A nanobody against a bacterial DUF4288 domain-containing protein

The surface that this nanobody covers brings together a helical stretch near the target's N-terminus, the edge of a strand, and helical and loop segments near the C-terminus. The target is a DUF4288 domain-containing protein from bacteria. All structures and outcomes here are computed rather than measured, and each change in binding reflects how a structure prediction model rates that variant's interface.

Target sequence: MIYRVTARFKPATAGELRRRLDDGTIAAQQPDGQEMVDSLRRAVVKDDGEVMWSERCYCQPPLTHERATILDHYFNDLTTEAIEDYQEYDGRPFMDYLDALVETPTARSDAT

Starting nanobody: EVQLVESGGGLVQPGGSLRLSCAASGFRTFSYAVIGWVRRAPGKGEELVAYIVVLNGATWYADSVKGRFTISADISKNTAYLQMNSLRVEDTAVYYCARVYFRGEDEVRLDYWGQGTLVTVSS

Numbering is sequential along each chain and follows no antibody scheme. At the start, the binder's Y32 in CDR1 rests against target R92, Y97 and A100. In CDR2, V53 meets target P11, and L55 lies on target G49 and Y97. In CDR3, Y101 covers target V102 and E103, F102 sits on target P11 and A12, R103 forms a salt bridge with target E103, and R99 lies near the like charge of target R108.

Trial 1 makes the change F102I in CDR3. The phenylalanine rests on target P11 and A12, and its backbone hydrogen-bonds to that of target L101. Predicted binding is far weaker. The variant cannot be placed on the target with confidence, possibly because a β-branched side chain is a poor substitute for a flat ring against proline.

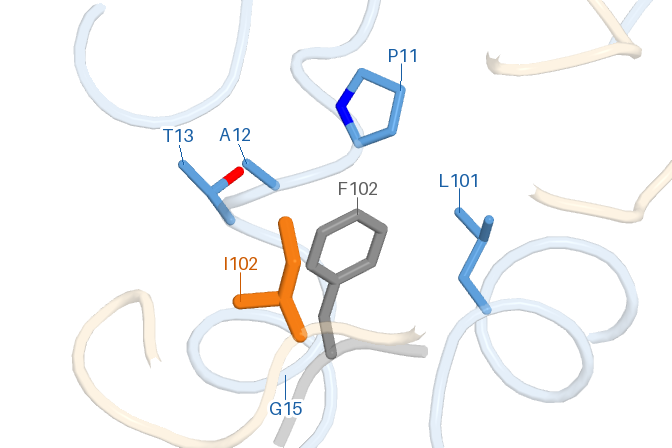
F102I laid onto the earlier design's pose, with the old side chain in gray, the new one in orange, and target residues including P11, A12 and L101 in blue. Here and below, any dashes link polar atoms that lie close in one sampled model; the text follows the consensus of the predictions, so the two can differ.

Trial 2 tests Y32M in CDR1, where the tyrosine contacts target R92, Y97 and A100. The variant underperforms the starting design in silico. Its pose is uncertain, so the reason is a guess: flexible methionine may not supply the broad, rigid face that an aromatic ring offers these residues.

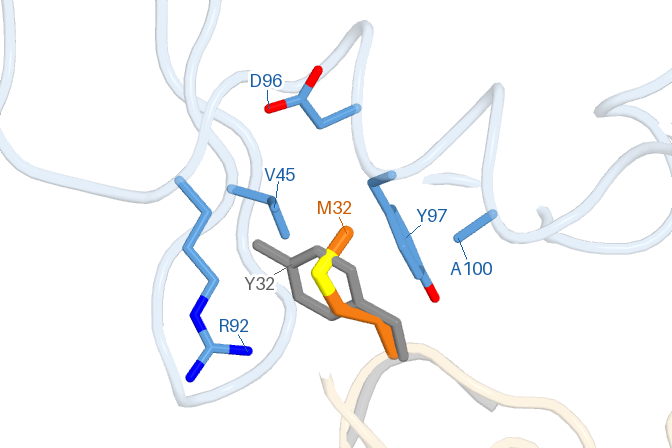
Y32M with target R92, D96, Y97 and A100.

Trial 3 changes the neighbouring CDR1 residue with S31Y. The serine has no consistent contact with the target. Computed binding goes down sharply, and no reliable pose emerges. No lost serine contact explains this, though a large ring might crowd the interface or disturb the loop.

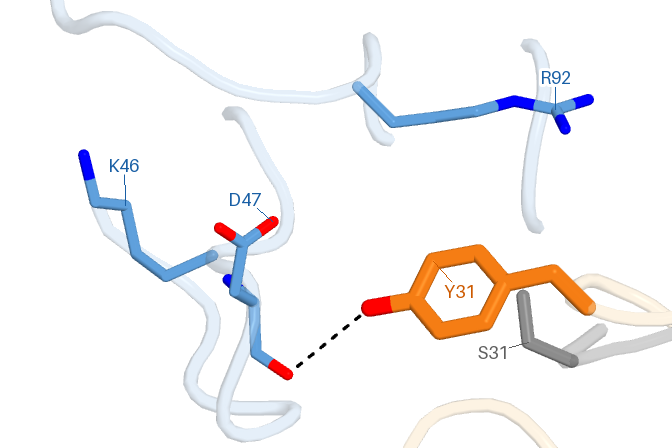
S31Y with target K46, D47 and R92.

Trial 4 is L55I in CDR2, replacing the leucine that lies against target G49 and Y97. The change is predicted to be strongly deleterious and leaves the binder's placement uncertain. Leucine and isoleucine match in size and are similarly hydrophobic, so the position of the branch probably matters here.

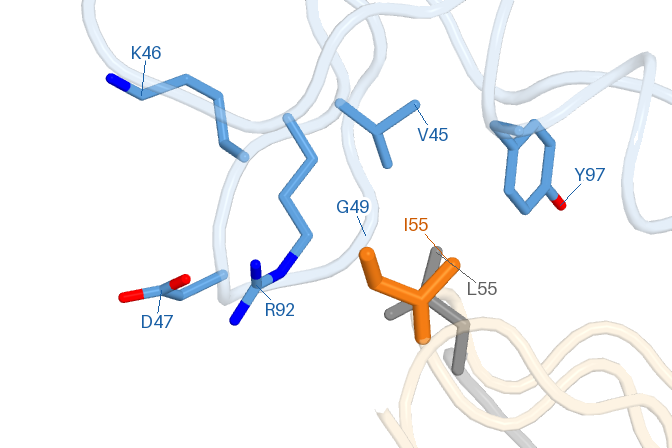
L55I with target V45, G49, R92 and Y97.

Trial 5 reverses a charge in CDR3 with R109E. The arginine makes no lasting contact with the target. This variant outperforms the start in silico and becomes the best design so far. E109 only grazes target T104, but binder R99 gains a hydrogen bond to the backbone of target A100, and binder Y101 now reaches target P105. With target R108 in the vicinity, a less positive CDR3 may settle more easily against the C-terminal segment.

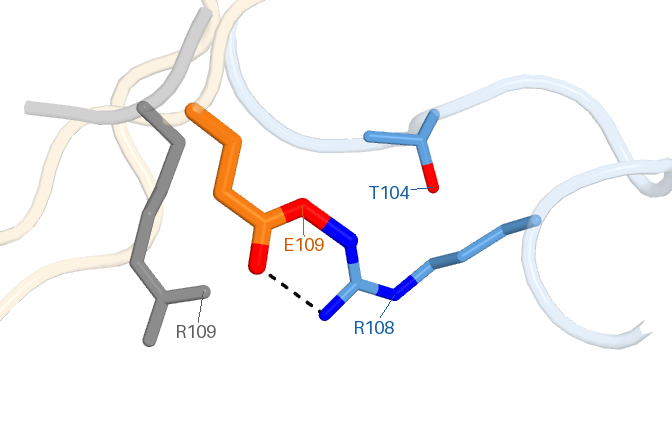
R109E with target T104 and R108.

Trial 6 adds F102V to the R109E design, replacing the ring that covers target P11 and A12 beside the backbone bond to target L101. Computed binding falls steeply. There is no trustworthy pose to inspect, but valine is probably too short to cover the same patch.

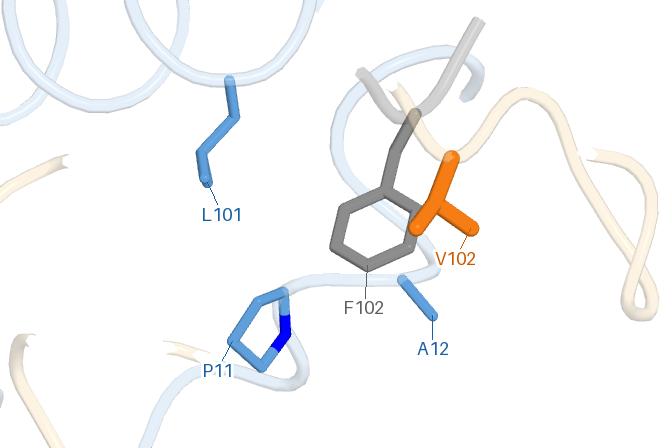
F102V laid onto the earlier design's pose, with target P11, A12 and L101.

Trial 7 makes R103L in CDR3. In the R109E design, this arginine no longer shows its starting salt bridge and only brushes target G15, R19 and V102. The variant underperforms by a wide margin in silico. The leucine finds no stable contact, and the binder shifts on the target. The arginine's light contacts do little to explain so large a loss, although its charge may help to position the loop in this sequence.

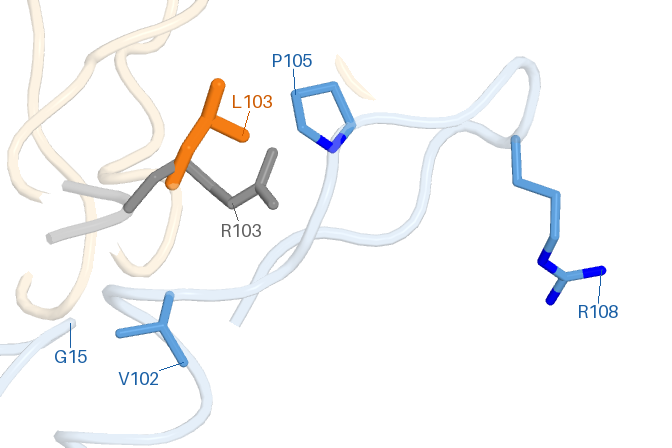
R103L with target G15, V102, P105 and R108.

Trial 8 introduces D111A near the end of CDR3, where the aspartate lightly touches target P105. Predicted binding is stronger, and the best design so far now carries R109E and D111A. The alanine sits against P105, and the backbone of binder R103 gains a hydrogen bond to target R19. A methyl group likely suits the nonpolar proline ring better than a carboxylate, which is costly to remove from water.

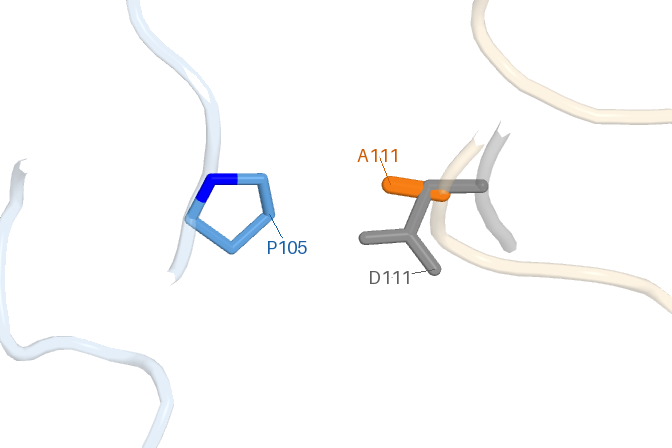
D111A with target P105.

Trial 9 makes R103L in the design carrying R109E and D111A. Here the arginine hydrogen-bonds to target R19 through its backbone. Computed binding goes up, and R103L joins the changes carried forward. The leucine keeps the bond to R19, while binder F102 gains a backbone-to-backbone hydrogen bond with target G15.

The same change is predicted to be strongly deleterious in trial 7, and the two backgrounds differ only by D111A. One reading is that, once the backbone at position 103 is anchored, the arginine side chain is no longer needed to hold the loop.

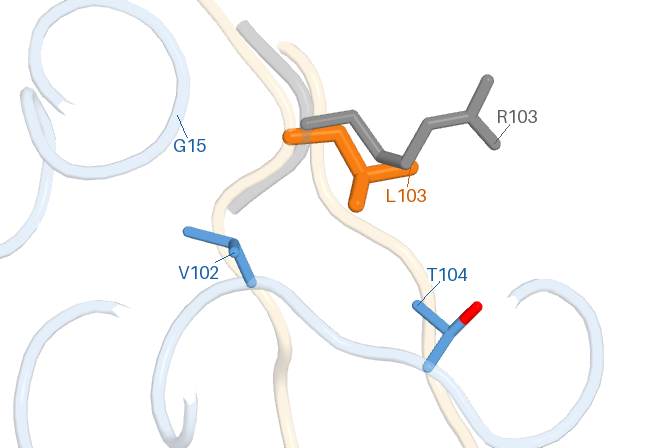
R103L with target G15, V102 and T104.

Trial 10 tests F102L. The phenylalanine still lies on target P11 and A12, now with backbone bonds to target G15 and L101. Predicted binding is much weaker than for the best design so far, and the complex has no dependable arrangement. Leucine is hydrophobic without being β-branched, which suggests that the missing ring is the problem it shares with isoleucine and valine.

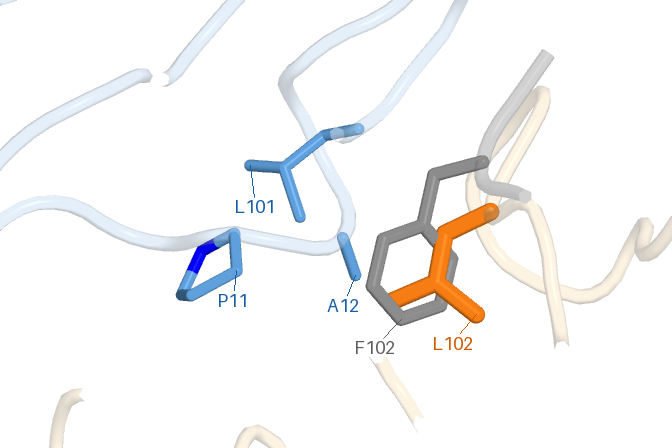
F102L laid onto the earlier design's pose, with target P11, A12 and L101.

Trial 11, F102Y, adds a hydroxyl to the ring that meets target P11 and A12. The change is predicted to be highly deleterious, again without a reliable pose. An aromatic ring alone therefore seems insufficient. The hydroxyl may lack either room or a hydrogen-bonding partner at this site.

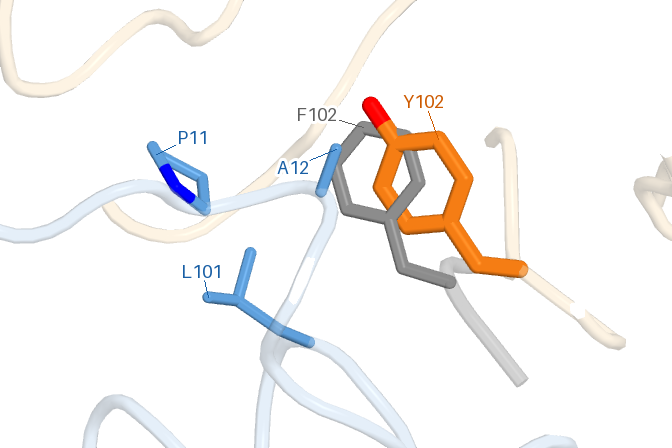
F102Y laid onto the earlier design's pose, with target P11, A12 and L101.

Trial 12 returns to CDR2 with L55G, removing the side chain that contacts target G49 and Y97. Computed binding drops greatly, and the binder cannot be confidently positioned. Glycine gives up nonpolar surface and may loosen the loop. Together with L55I, this suggests that both the bulk and the shape of leucine count.

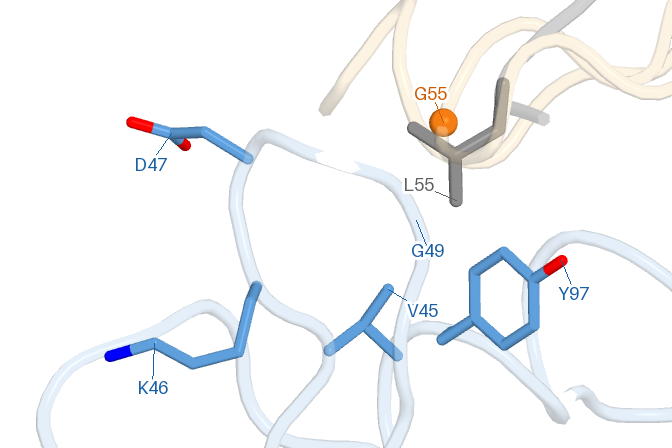
L55G with target V45, G49 and Y97.

Trial 13 puts a positive charge into CDR3 with L103K. The leucine's contact is its backbone hydrogen bond to target R19. The change is predicted to be about neutral, so leucine stays. Lysine retains that bond and adds one to the backbone of target V102, while binder E109 hydrogen-bonds to target T104. The new bonds may only repay the cost of ordering these flexible side chains and stripping away their water.

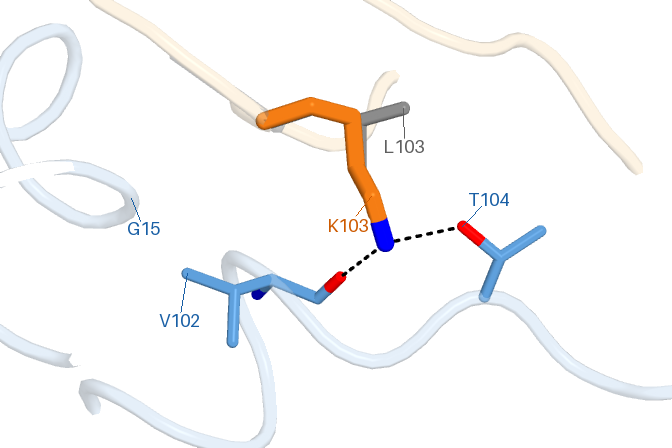
L103K with target G15, V102 and T104.

Trial 14 tries L103Q, placing an uncharged polar side chain on the residue whose backbone bonds to target R19. Computed binding is essentially unchanged, and leucine is again retained. Glutamine keeps the R19 bond and reaches the backbone of target V102 with another, but binder F102 loses its bond with target G15. With D111A present, position 103 appears fairly tolerant, perhaps because its recurring contact uses the backbone.

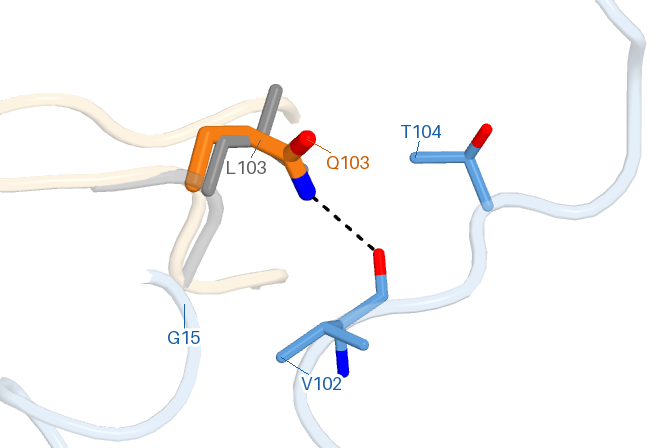
L103Q with target G15, V102 and T104.

Trial 15 is A111L, enlarging the CDR3 side chain that rests on target P105. In silico, the variant greatly underperforms the best design so far. The pose moves, the leucine holds no steady contact, and binder Y101 also comes away from P105. The space beside the proline seems to fit a methyl group, with a larger side chain forcing the partners to rearrange.

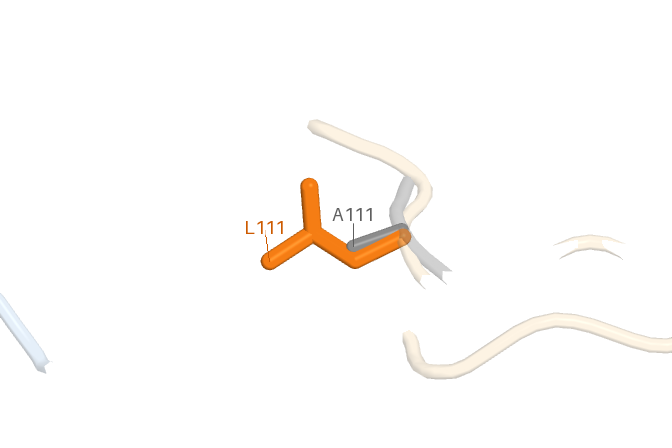
A111L with the old binder laid onto the new pose and no target residue close enough to be drawn.

Trial 16 makes Y101V in CDR3, where the tyrosine lies along target V102, E103, T104 and P105. Predicted binding is far weaker. Valine touches only V102, and the adjacent binder residue F102 loses its backbone bonds with target G15 and L101. The tyrosine's reach probably both covers this segment and holds its neighbour in register.

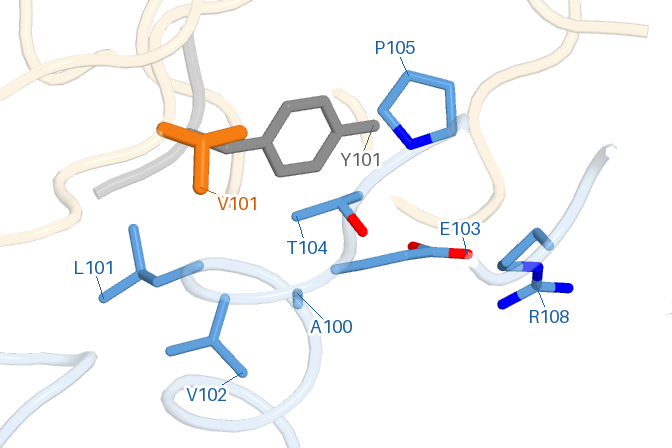
Y101V with target A100 through P105 and R108.

Trial 17 tests Y101Q, exchanging the ring that spans target V102 through P105 for a flexible amide side chain. Computed binding goes down markedly. Glutamine contacts V102 and hydrogen-bonds to its backbone, and binder R99 gains a bond to the backbone of target E103. However, binder F102 loses its bonds with target G15 and L101, and binder L103 loses its bond to target R19. The new polar contacts apparently cannot make up for the lost packing and backbone anchoring.

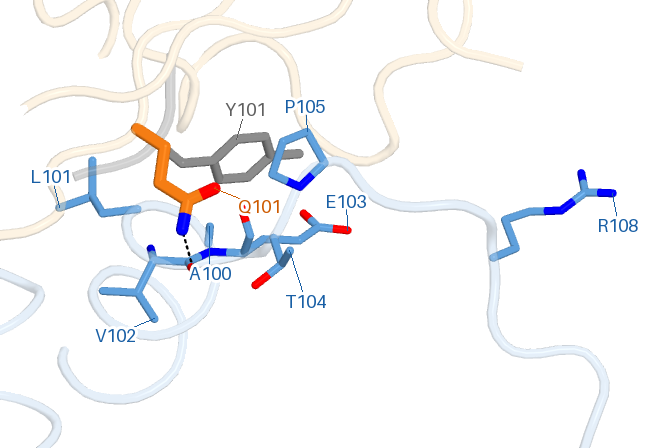
Y101Q with target A100 through P105 and R108.

Trial 18 introduces Y101W, a larger aromatic in place of the tyrosine along target V102 through P105. The change is predicted to be severely deleterious. No convincing pose is available to show why, but the indole may be too wide for the space between CDR3 and the target.

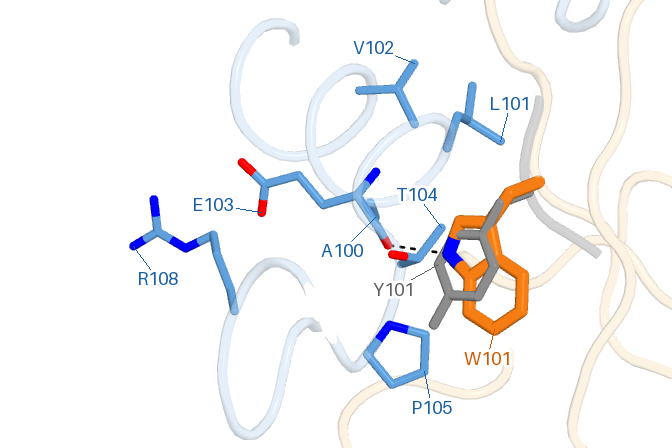
Y101W with target A100 through P105 and R108.

Trial 19 is Y101I, setting a branched aliphatic side chain where the tyrosine meets that same target stretch. The variant underperforms heavily in silico. Isoleucine contacts target V102 and T104 but misses E103 and P105. Binder F102 also loses its backbone bond with target L101, and binder E109 leaves target T104. Hydrophobicity without the tyrosine's length and flat shape does not seem to be enough.

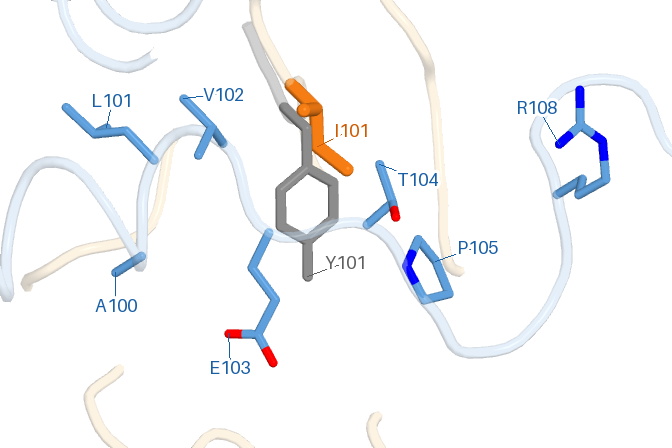
Y101I with target A100 through P105 and R108.

The overall best design is the one from trial 9, carrying R103L, R109E and D111A, all in CDR3. Its predicted binding is far stronger than that of the start, and its interface is modelled with confidence.

Final nanobody: EVQLVESGGGLVQPGGSLRLSCAASGFRTFSYAVIGWVRRAPGKGEELVAYIVVLNGATWYADSVKGRFTISADISKNTAYLQMNSLRVEDTAVYYCARVYFLGEDEVELAYWGQGTLVTVSS

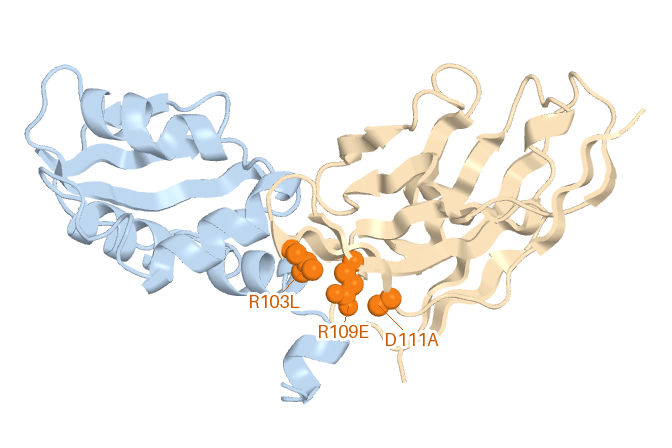
The whole final complex, with the target in pale blue, the binder in pale orange, and the side chains changed by R103L, R109E and D111A as orange spheres.

Against this target, the predictions favor a closely fitted set of aromatic and nonpolar side chains. At binder position 101 they favor tyrosine, lying along target V102 through P105. At 102 they favor phenylalanine on target P11 and A12, with its backbone bonded to target G15 and L101. Outside CDR3, they favor tyrosine at 32 against target R92, D96, Y97 and A100, and leucine at 55 against target G49 and Y97. Binder V53, R99 and Y112 also contact the target, at P11, the A100 backbone and P105 respectively, but their side-chain preferences are untested.

Around this core, the predictions favor glutamate over arginine at binder position 109, beside target T104, and a small nonpolar alanine at 111, against target P105. With those in place, position 103 bonds to target R19 through its backbone, and leucine, lysine and glutamine do about equally well in silico, with leucine ahead of arginine. The changes to avoid, by these predictions, are smaller or larger substitutes at 101 and 102, even conservative ones, methionine at 32, isoleucine or glycine at 55, bulky residues at 31 or 111, and leucine at 103 while 111 is still aspartate.